Student: The target is a CoA ester lyase from Hyphomicrobiales: MKTTRLRRCELSVPGSSERMLAKAASIEVDHLFIDLEDAVAPNRKNLARANAVAAIRNTTFRAPTVAVRINDLTTPWALDDITELIEGCGNRLDVIVVPKVLGPQDVLFVERLLAMLEMRHRITRPIGLEVLIEEIQALDKVEQIAAASPRLEALIFGMGDYARSQGMPVSDVGETDDYPGDLYHYHRNRVVIAARLNGLDAIDGPYADFRNPQKYRDEARRAAILGFTGKWAIHPSQIATAEEVFTPEPGRVAKARAMAAAYAEALERGEGAISFEGKMIDVASVKAVEEMIAIADRIDGRSGG

The starting minibinder is: MLDWTDEDEALARRAEEIFRERIEDPDDDEAWDNAAEAAYDFVEDNGRGPEYVQKLAERIQEMSPEELEEIIEARRR

Predicted complex (target, then binder):
Amino acid sequence: MKTTRLRRCELSVPGSSERMLAKAASIEVDHLFIDLEDAVAPNRKNLARANAVAAIRNTTFRAPTVAVRINDLTTPWALDDITELIEGCGNRLDVIVVPKVLGPQDVLFVERLLAMLEMRHRITRPIGLEVLIEEIQALDKVEQIAAASPRLEALIFGMGDYARSQGMPVSDVGETDDYPGDLYHYHRNRVVIAARLNGLDAIDGPYADFRNPQKYRDEARRAAILGFTGKWAIHPSQIATAEEVFTPEPGRVAKARAMAAAYAEALERGEGAISFEGKMIDVASVKAVEEMIAIADRIDGRSGG
Amino acid sequence: MLDWTDEDEALARRAEEIFRERIEDPDDDEAWDNAAEAAYDFVEDNGRGPEYVQKLAERIQEMSPEELEEIIEARRR
């Protein structure tokens, strides 16, 4: 499925934080999600849910996509999260983020529940889904998860919870000096392949040390090279870095557009390959840059919109 | 956090008091960040790493602006 949403950065805001919720409306970011899960203490779960409903119902956000991360489906809060979100603000909620999925059955359950609630509350715009791949069972079944529902728009790799699930002895920021290279190289590739096979965005997980912008940038660049299209931000100071990394470079976009235009003209003349800047190009050359052009078009449209 | 101990909780409460003592304007991002950085520095000086700091930051973000304004006003008397 093709998604029309930009996801260069997904900023999380704790639902229990009155200050951050008050500021969230004016934050310029592609995607903002109000968190009801790990950023919220158990005794504040009901408060966070009520705050999220009120904020989405009563506030116009600068972010074009507004989402909520619900609690784990195995907890006593998840049912109320979904039912109260749909009842109270379903017409204004864009996406539900489901943490700690274990398999496609979790996606299918949420899909069916949403369909029933949308029917009940006469919501005509289907609510999208994003899921966190942060359990070993989920990575094992990541292709099945990615294919499970047409509502699904993105997979998010959650390296912190994933490391715990696999028993990895990592530091507070998910690193270890004993492993040369990217500790999560295999995992990130599994996620991006599954996402790409199903037309989903692959979103890199958070970097816990929000006081270290260089490490956030390094991690974002690594993910972008692997084919990720965005990264989670836990603090507004990370937004500009994510946008810089995940916005296609303007010169490359200009070249891609020129190549696509030249090829389209050649097709009108009945030619299937032409010389462009000293290289032969054909339909495969244009397909190789189509995503870059599409992302650039979406960014241009948001700015003009 | 699997290992959030009583000592971790006590340290966090001390860091929160540092924030409360230093905050000058809860509606000013720079004032907020300056007070928060003092709290973060405190827990780092006591051996805590970035994940602990992230949890402390979340707790500080839950503080009511109205309650902080009352603390600030009391300080000025």
């Amino acid at each position: 499925m093709k998604t029309t949403r930009l996801r260069r950065c997904e900023l999380s805001v704790p639902g229990s934080s009155e200050r951050m919720l008050a500021k969230a409306a004016s934050i310029e970011v592609d995607h903002l999600f109000i968190d009801l899960e790990d950023a919220v203490a158990p005794n504040r779960k009901n408060l966070a849910r009520a705050n999220a409903v009120a904020a989405i119902r009563n506030t116009t956000f600068r972010a074009p996509t507004v989402a909520v991360r619900i609690n784990d489906l195995t907890t006593p809060w998840a049912l109320d999260d979904i039912t109260e979100l749909i009842e109270g603000c379903g017409n204004r909620l864009d996406v539900i983020v489901v943490p700690k999925v274990l398999g496609p059955q979790d996606v299918l359950f949420v899909e069916r529940l949403l369909a029933m609630l949308e029917m009940r509350h006469r919501i005509t715009r289907p609510i999208g889904l994003e899921v966190l791949i942060e359990e070993i069972q989920a990575l094992d079944k990541v292709e099945q998860i990615a294919a499970a529902s047409p509502r699904l728009e993105a997979l998010i790799f959650g390296m912190g919870d994933y490391a715990r699930s696999q028993g990895m002895p990592v530091s507070d920021v998910g690193e270890t000096d004993d492993y040369p290279g990217d500790l999560y190289h295999y995992h990130r590739n599994r996620v991006v392949i599954a996402a790409r096979l199903n037309g989903l965005d692959a979103i890199d997980g958070p970097y816990a040390d929000f006081r270290n912008p260089q490490k956030y940038r390094d991690e974002a660049r690594r993910a972008a090279i692997l084919g990720f299209t965005g990264k989670w931000a836990i603090h507004p100071s990370q937004i500009a870095t994510a946008e810089e990394v995940f916005t296609p470079e303007p010169g490359r976009v200009a070249k891609a557009r020129a190549m696509a235009a030249a090829y389209a003209e050649a097709l009108e003349r009945g030619e299937g390959a032409i010389s462009f800047e000293g290289k032969m190009i054909d339909v495969a050359s244009v397909k190789a840059v189509e995503e870059m052009i599409a992302i650039a078009d979406r960014i241009d449209g948001r700015s003009g919109g | 956090m699997l290992d959030w101990t009583d000592e971790d909780e006590a340290l966090a409460r001390r860091a929160e008091e540092i924030f409360r003592e230093r905050i000058e304007d809860p509606d000013d991002d720079e004032a907020w960040d300056n007070a928060a950085e003092a709290a973060y520095d405190f827990v780092e000086d006591n051996g805590r790493g970035p994940e602990y700091v992230q949890k402390l930051a979340e707790r500080i973000q839950e503080m009511s602006p109205e309650e902080l304004e009352e603390i600030i006003e009391a300080r000025r008397r």

Tutor: All structures and binding effects here are inferred by computation, and none is measured.

Student: What does E37N+E51R do to the binder? E37 forms a salt bridge with target R211, and E51 pairs with target R164 but lies against the acidic D172.

Tutor: The variant ranks higher and becomes the running best. N37 hydrogen-bonds to R211, while R51 rests against D172 and bonds to it through the backbone. Removing the repulsion near D172 may outweigh the lost salt bridges.

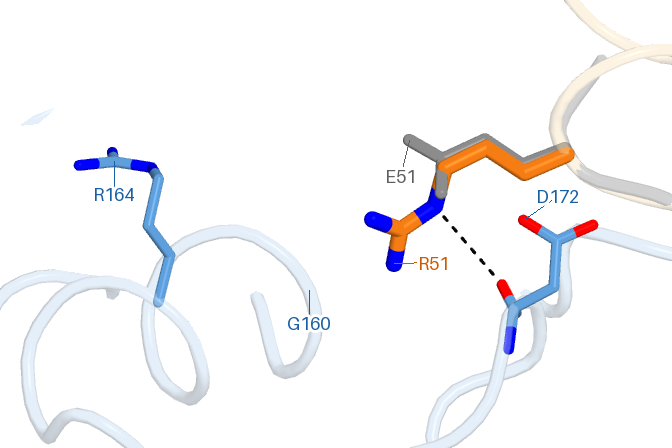
E51R near target R164 and D172, with the old side chain gray, the new one orange and target residues blue. Here and below, any dashes link polar atoms that lie close in one sampled model; the description keeps to bonds found in a majority of the models.

Student: And D29N+Y40W+Y52H? D29 pairs with target R19 and K23, Y40 lies against target F210 and R211, and Y52 grazes target D172.

Tutor: It ranks far lower, with no reliable pose. Neutralizing D29 or crowding position 40 could be responsible, but the effects can't be separated.

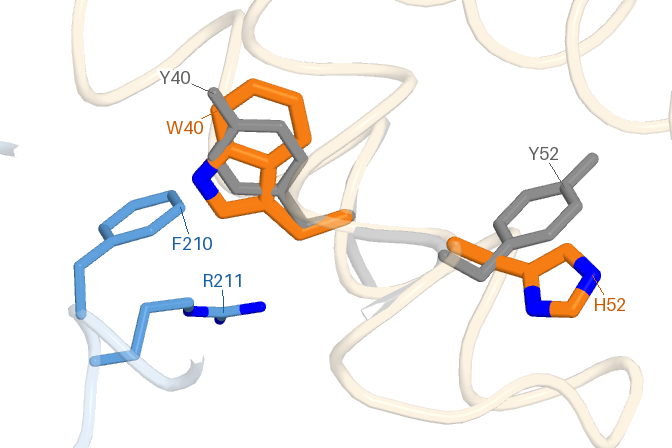
Y40W and Y52H overlaid on the earlier pose, with target F210 and R211.

Student: What about P50L+P65L? In helix 3, P50 contacts target D172, V173 and D209; in helix 4, P65 just brushes target E18.

Tutor: Predicted affinity falls sharply. Both leucines add contacts, L50 with target A208 and L65 with target R19, but binder V53 loses target F210 and binder Q54 loses target I234. Those nonpolar contacts may matter more, or the prolines may help shape the helix ends.

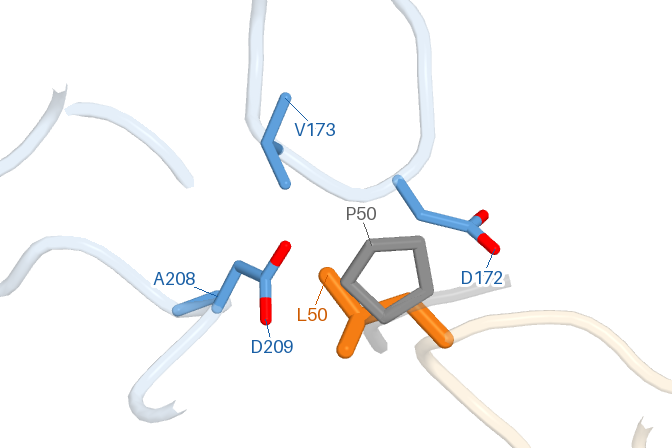
P50L beside target D172, V173, A208 and D209.

Student: How does D29N+E44S fare? These helix 2 acids form salt bridges, D29 with target R19 and K23, E44 with target R211.

Tutor: It underperforms badly in silico, and its placement is uncertain. Both mutations remove a negative charge facing basic residues, which plausibly loosens the helix's hold.

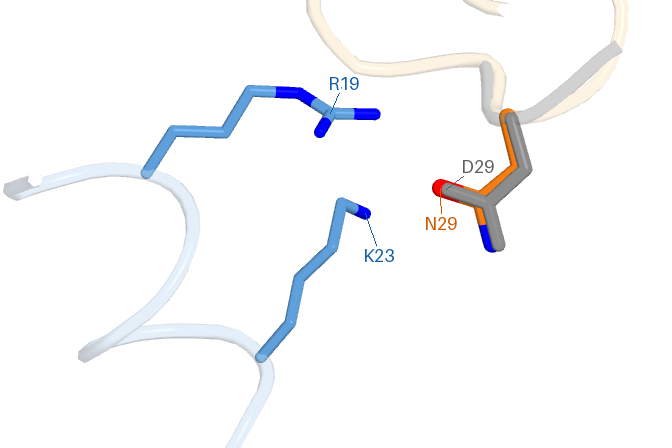
D29N overlaid on the earlier pose, with target R19 and K23.

Student: Next is Q54L+A57R, in helix 3. Q54 touches target I234, and A57 touches target F210.

Tutor: Predicted affinity rises, making this the running best. L54 contacts both F210 and I234. R57 lies along F210 and target H235 and hydrogen-bonds to the I234 backbone. Leucine likely suits this greasy patch, while arginine can cross it and still reach a polar partner.

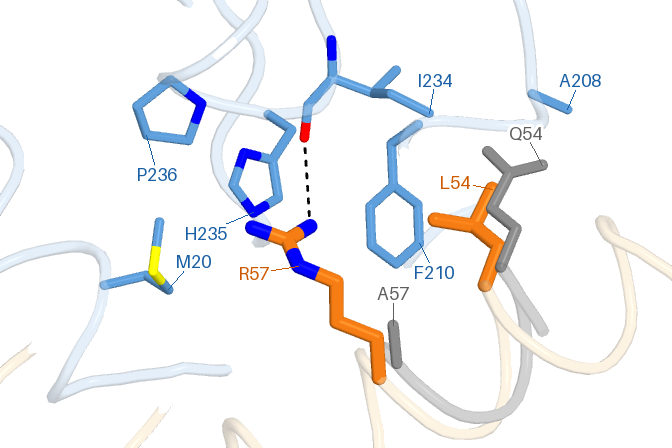
A57R and Q54L near target F210, I234 and H235.

Student: What follows from D41H+E58H? D41 pairs with target R211, and E58 sits against target A39.

Tutor: The ranking holds about level, so the running best stays. H58 keeps A39, H41 only skims R211, and binder N37 loses its bond there. New contacts, including binder L54 with target A208, may compensate.

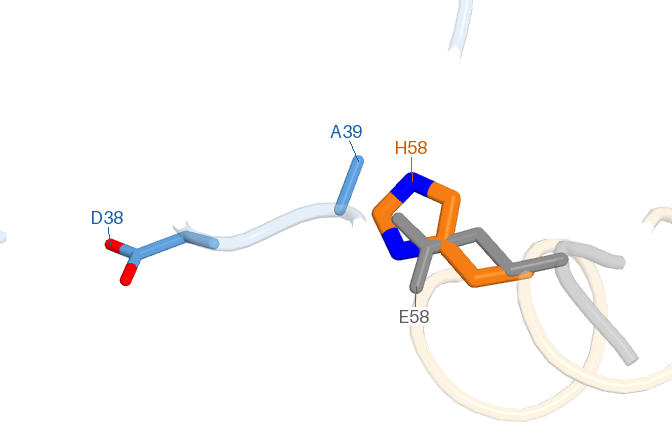
E58H beside target D38 and A39.

Student: And D29F+E44K+R51I? D29 pairs with target R19 and K23, E44 with target R211, and R51 contacts target D172.

Tutor: This one is less likely to bind, by the model. F29 leans on target K23 and I27, K44 finds no lasting partner, and I51 touches D172 without the backbone bond. Nonpolar contact apparently doesn't replace the lost charge pairing.

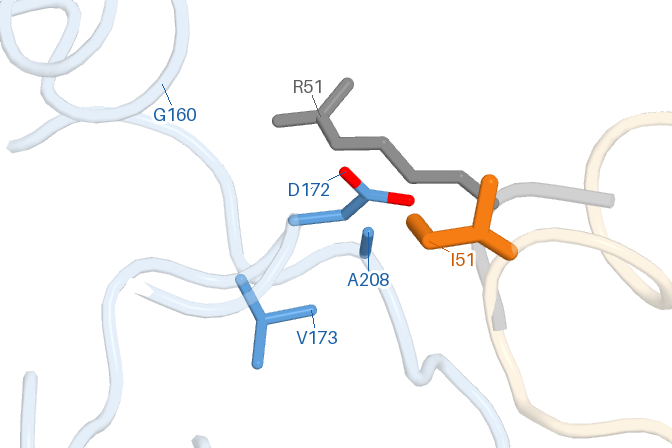
R51I near target D172 and V173.

Student: What happens with R57F+E62R? R57 contacts target F210, H235 and the I234 backbone. E62 hydrogen-bonds to target S16 and pairs with target R44.

Tutor: It ranks lower. F57 keeps the ring contacts but cannot make the hydrogen bond, and R62 puts a positive charge beside R44. Either could hurt.

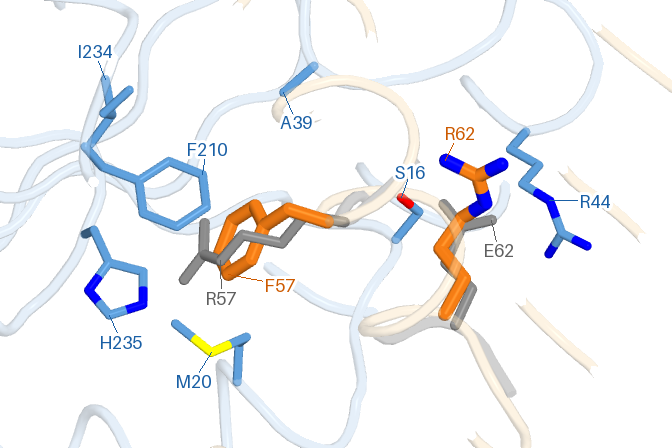
R57F and E62R with target S16, R44, F210, I234 and H235.

Student: How about G49Y+R51Y? G49, in the loop before helix 3, grazes target D172, which R51 touches and bonds to through the backbone.

Tutor: The variant underperforms in silico. Both tyrosines rest on D172, and the backbone bond survives. The loss may come from giving up a positive charge near that acid, or glycine's freedom to turn.

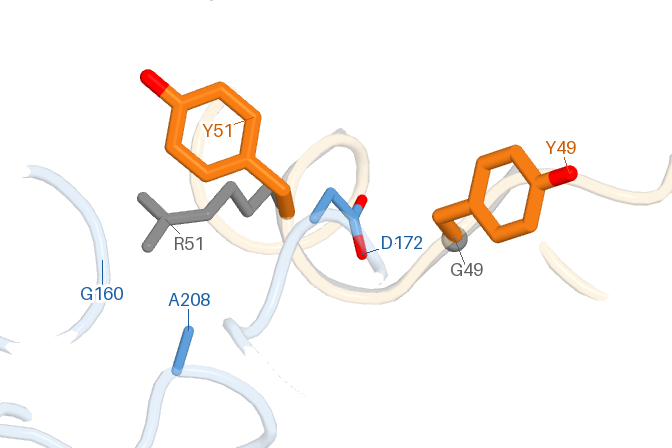
R51Y and G49Y around target D172.

Student: And K55N+E58L? K55 hydrogen-bonds to the backbone of target D38, and E58 touches target A39.

Tutor: Predicted affinity is essentially unchanged, and neither mutation is kept. N55 has no stable contact, while L58 reaches target P14 as well as A39. Either both changes are minor or they cancel.

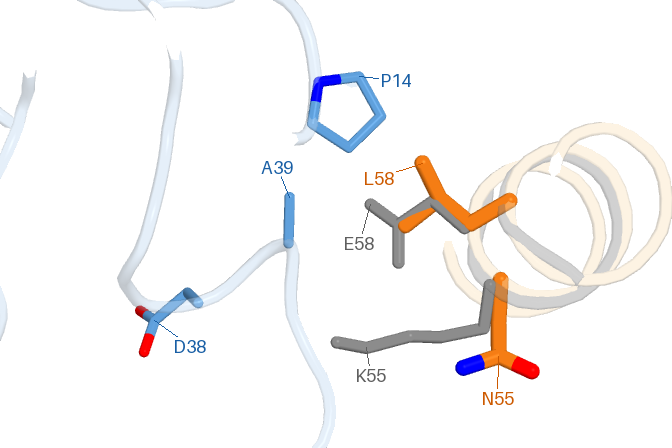
E58L and K55N near target P14, D38 and A39.

Student: What of E44Y+P50S+Q61L? E44 pairs with target R211, P50 contacts target D172, V173 and D209, and Q61 meets target S17 and M20.

Tutor: Predicted affinity falls. L61 keeps both partners, and S50 hydrogen-bonds to D172 but loses V173. Y44 hardly reaches R211, and binder N37 lets go of it too, so a weaker hold on that arginine is one plausible cause.

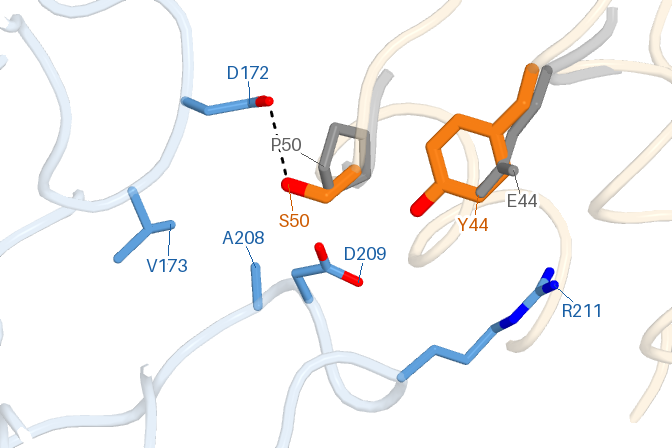
P50S and E44Y with target D172, V173, D209 and R211.

Student: Then P50D+R57Q? P50 sits by target D172, V173 and D209, and R57 spans target F210, I234 and H235.

Tutor: By the model, it is much less likely to bind, and no dependable pose emerges. D50 would put an acid between acids, and glutamine may be too short to stand in for arginine.

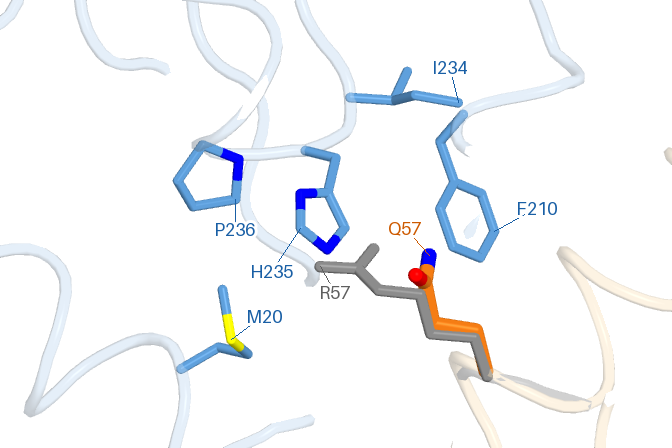
R57Q overlaid on the earlier pose, with target F210, I234 and H235.

Student: What does L54G+R57K do? Both original residues contact target F210 and I234, and R57 also reaches target H235.

Tutor: It ranks far lower. G54 loses I234 and scarcely meets F210; K57 keeps F210 and the backbone bond but loses H235. Glycine probably leaves the nonpolar patch uncovered and weakens the helix, though lysine may share the blame.

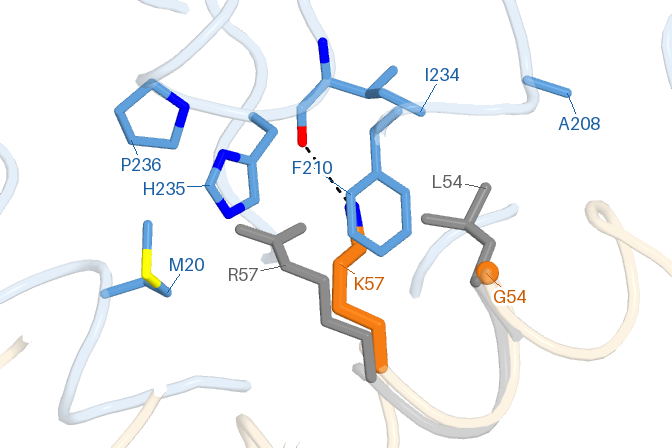
R57K and L54G near target F210, I234 and H235.

Student: And W32F+E58Y+E62A? W32 lies against target R19, E58 against target A39, and E62 bonds to target S16 and R44.

Tutor: It outperforms the running best in silico and replaces it. F32 keeps R19, Y58 covers target P14 and A39, and A62 touches R44 without a salt bridge. Binder G49 and Y52 gain backbone bonds to target D172, and binder L54 reaches target A208. Closer seating may explain the gain, since leucine at 58 also reached P14 without a net benefit.

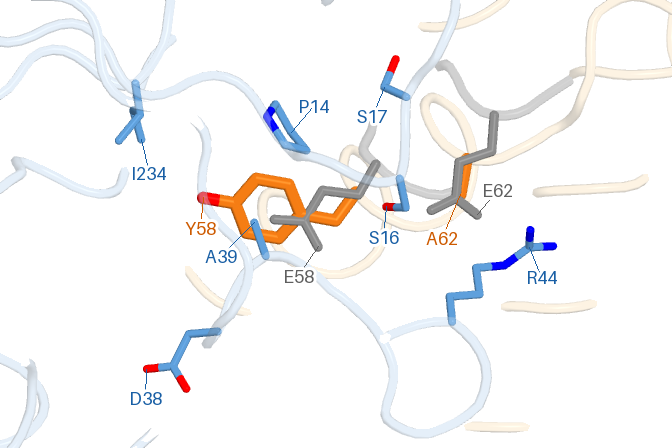
E62A and E58Y near target P14, S16, A39 and R44.

Student: What about F32W+V53T? F32 contacts target R19, and V53 contacts target F210.

Tutor: It ranks about the same, leaving the running best in place. Both contacts persist, although the G49 and Y52 backbone bonds disappear. Either ring seems acceptable at 32, and threonine resembles valine in shape.

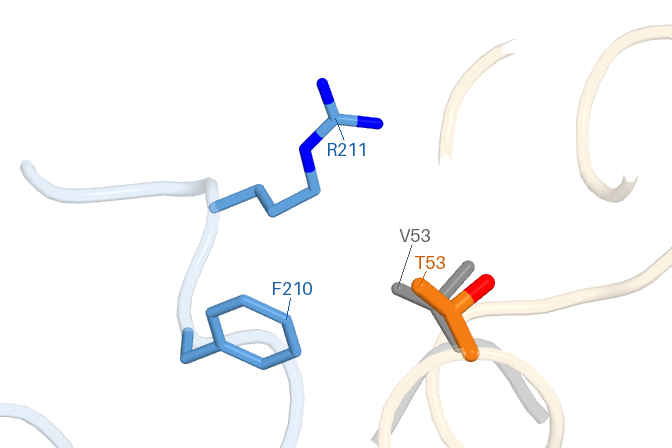
V53T beside target F210 and R211.

Student: And D29S+A62F? D29 pairs with target R19 and K23, and A62 touches target R44.

Tutor: Predicted affinity drops steeply, and the binder shifts. S29 only grazes K23, F62 lies against R44, and binder L54 loses target A208. Lost salt bridges or added bulk could explain the movement.

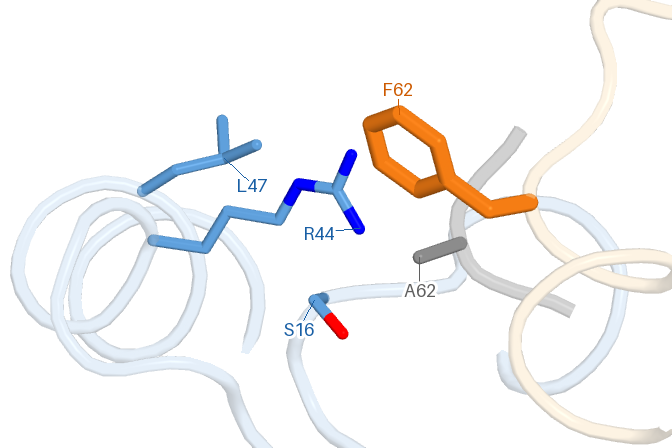
A62F near target S16, R44 and L47.

Student: Which design is best overall?

Tutor: The one carrying W32F+E37N+E51R+Q54L+A57R+E58Y+E62A, which ranks far above the start and has a confidently predicted interface: MLDWTDEDEALARRAEEIFRERIEDPDDDEAFDNAANAAYDFVEDNGRGPRYVLKLRYRIQAMSPEELEEIIEARRR

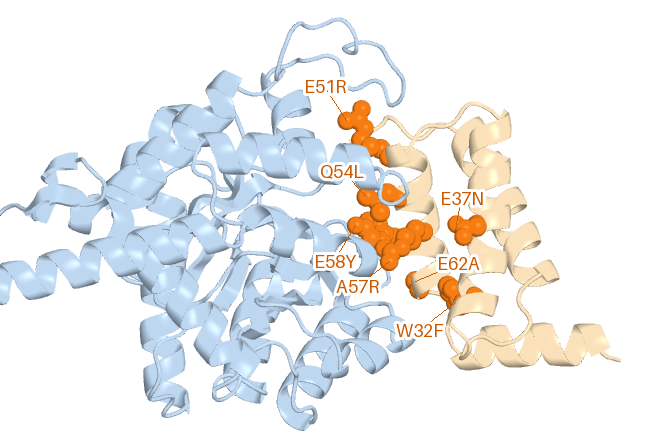
The final complex, with the target pale blue, the binder pale orange and changed side chains as orange spheres.

Student: So what does this target want from a binder?

Tutor: The predictions favor nonpolar cover for target F210 and I234, from binder Y40, V53 and L54, with R57 reaching the I234 backbone. They favor acids at binder 29, facing target R19 and K23, and at 44, facing target R211; D41 seems more dispensable. Near target D172 they favor G49, P50 and R51, which forms a salt bridge with it in the final model. Binder 32 accepts either aromatic tried, and 58 is tolerant, with tyrosine covering target P14 and A39 in the best design.

They disfavor like charges near target D172 or R44, glycine at binder 54, replacing R57, and large side chains at 62. Because the mutations came in groups, each single-position preference remains an inference.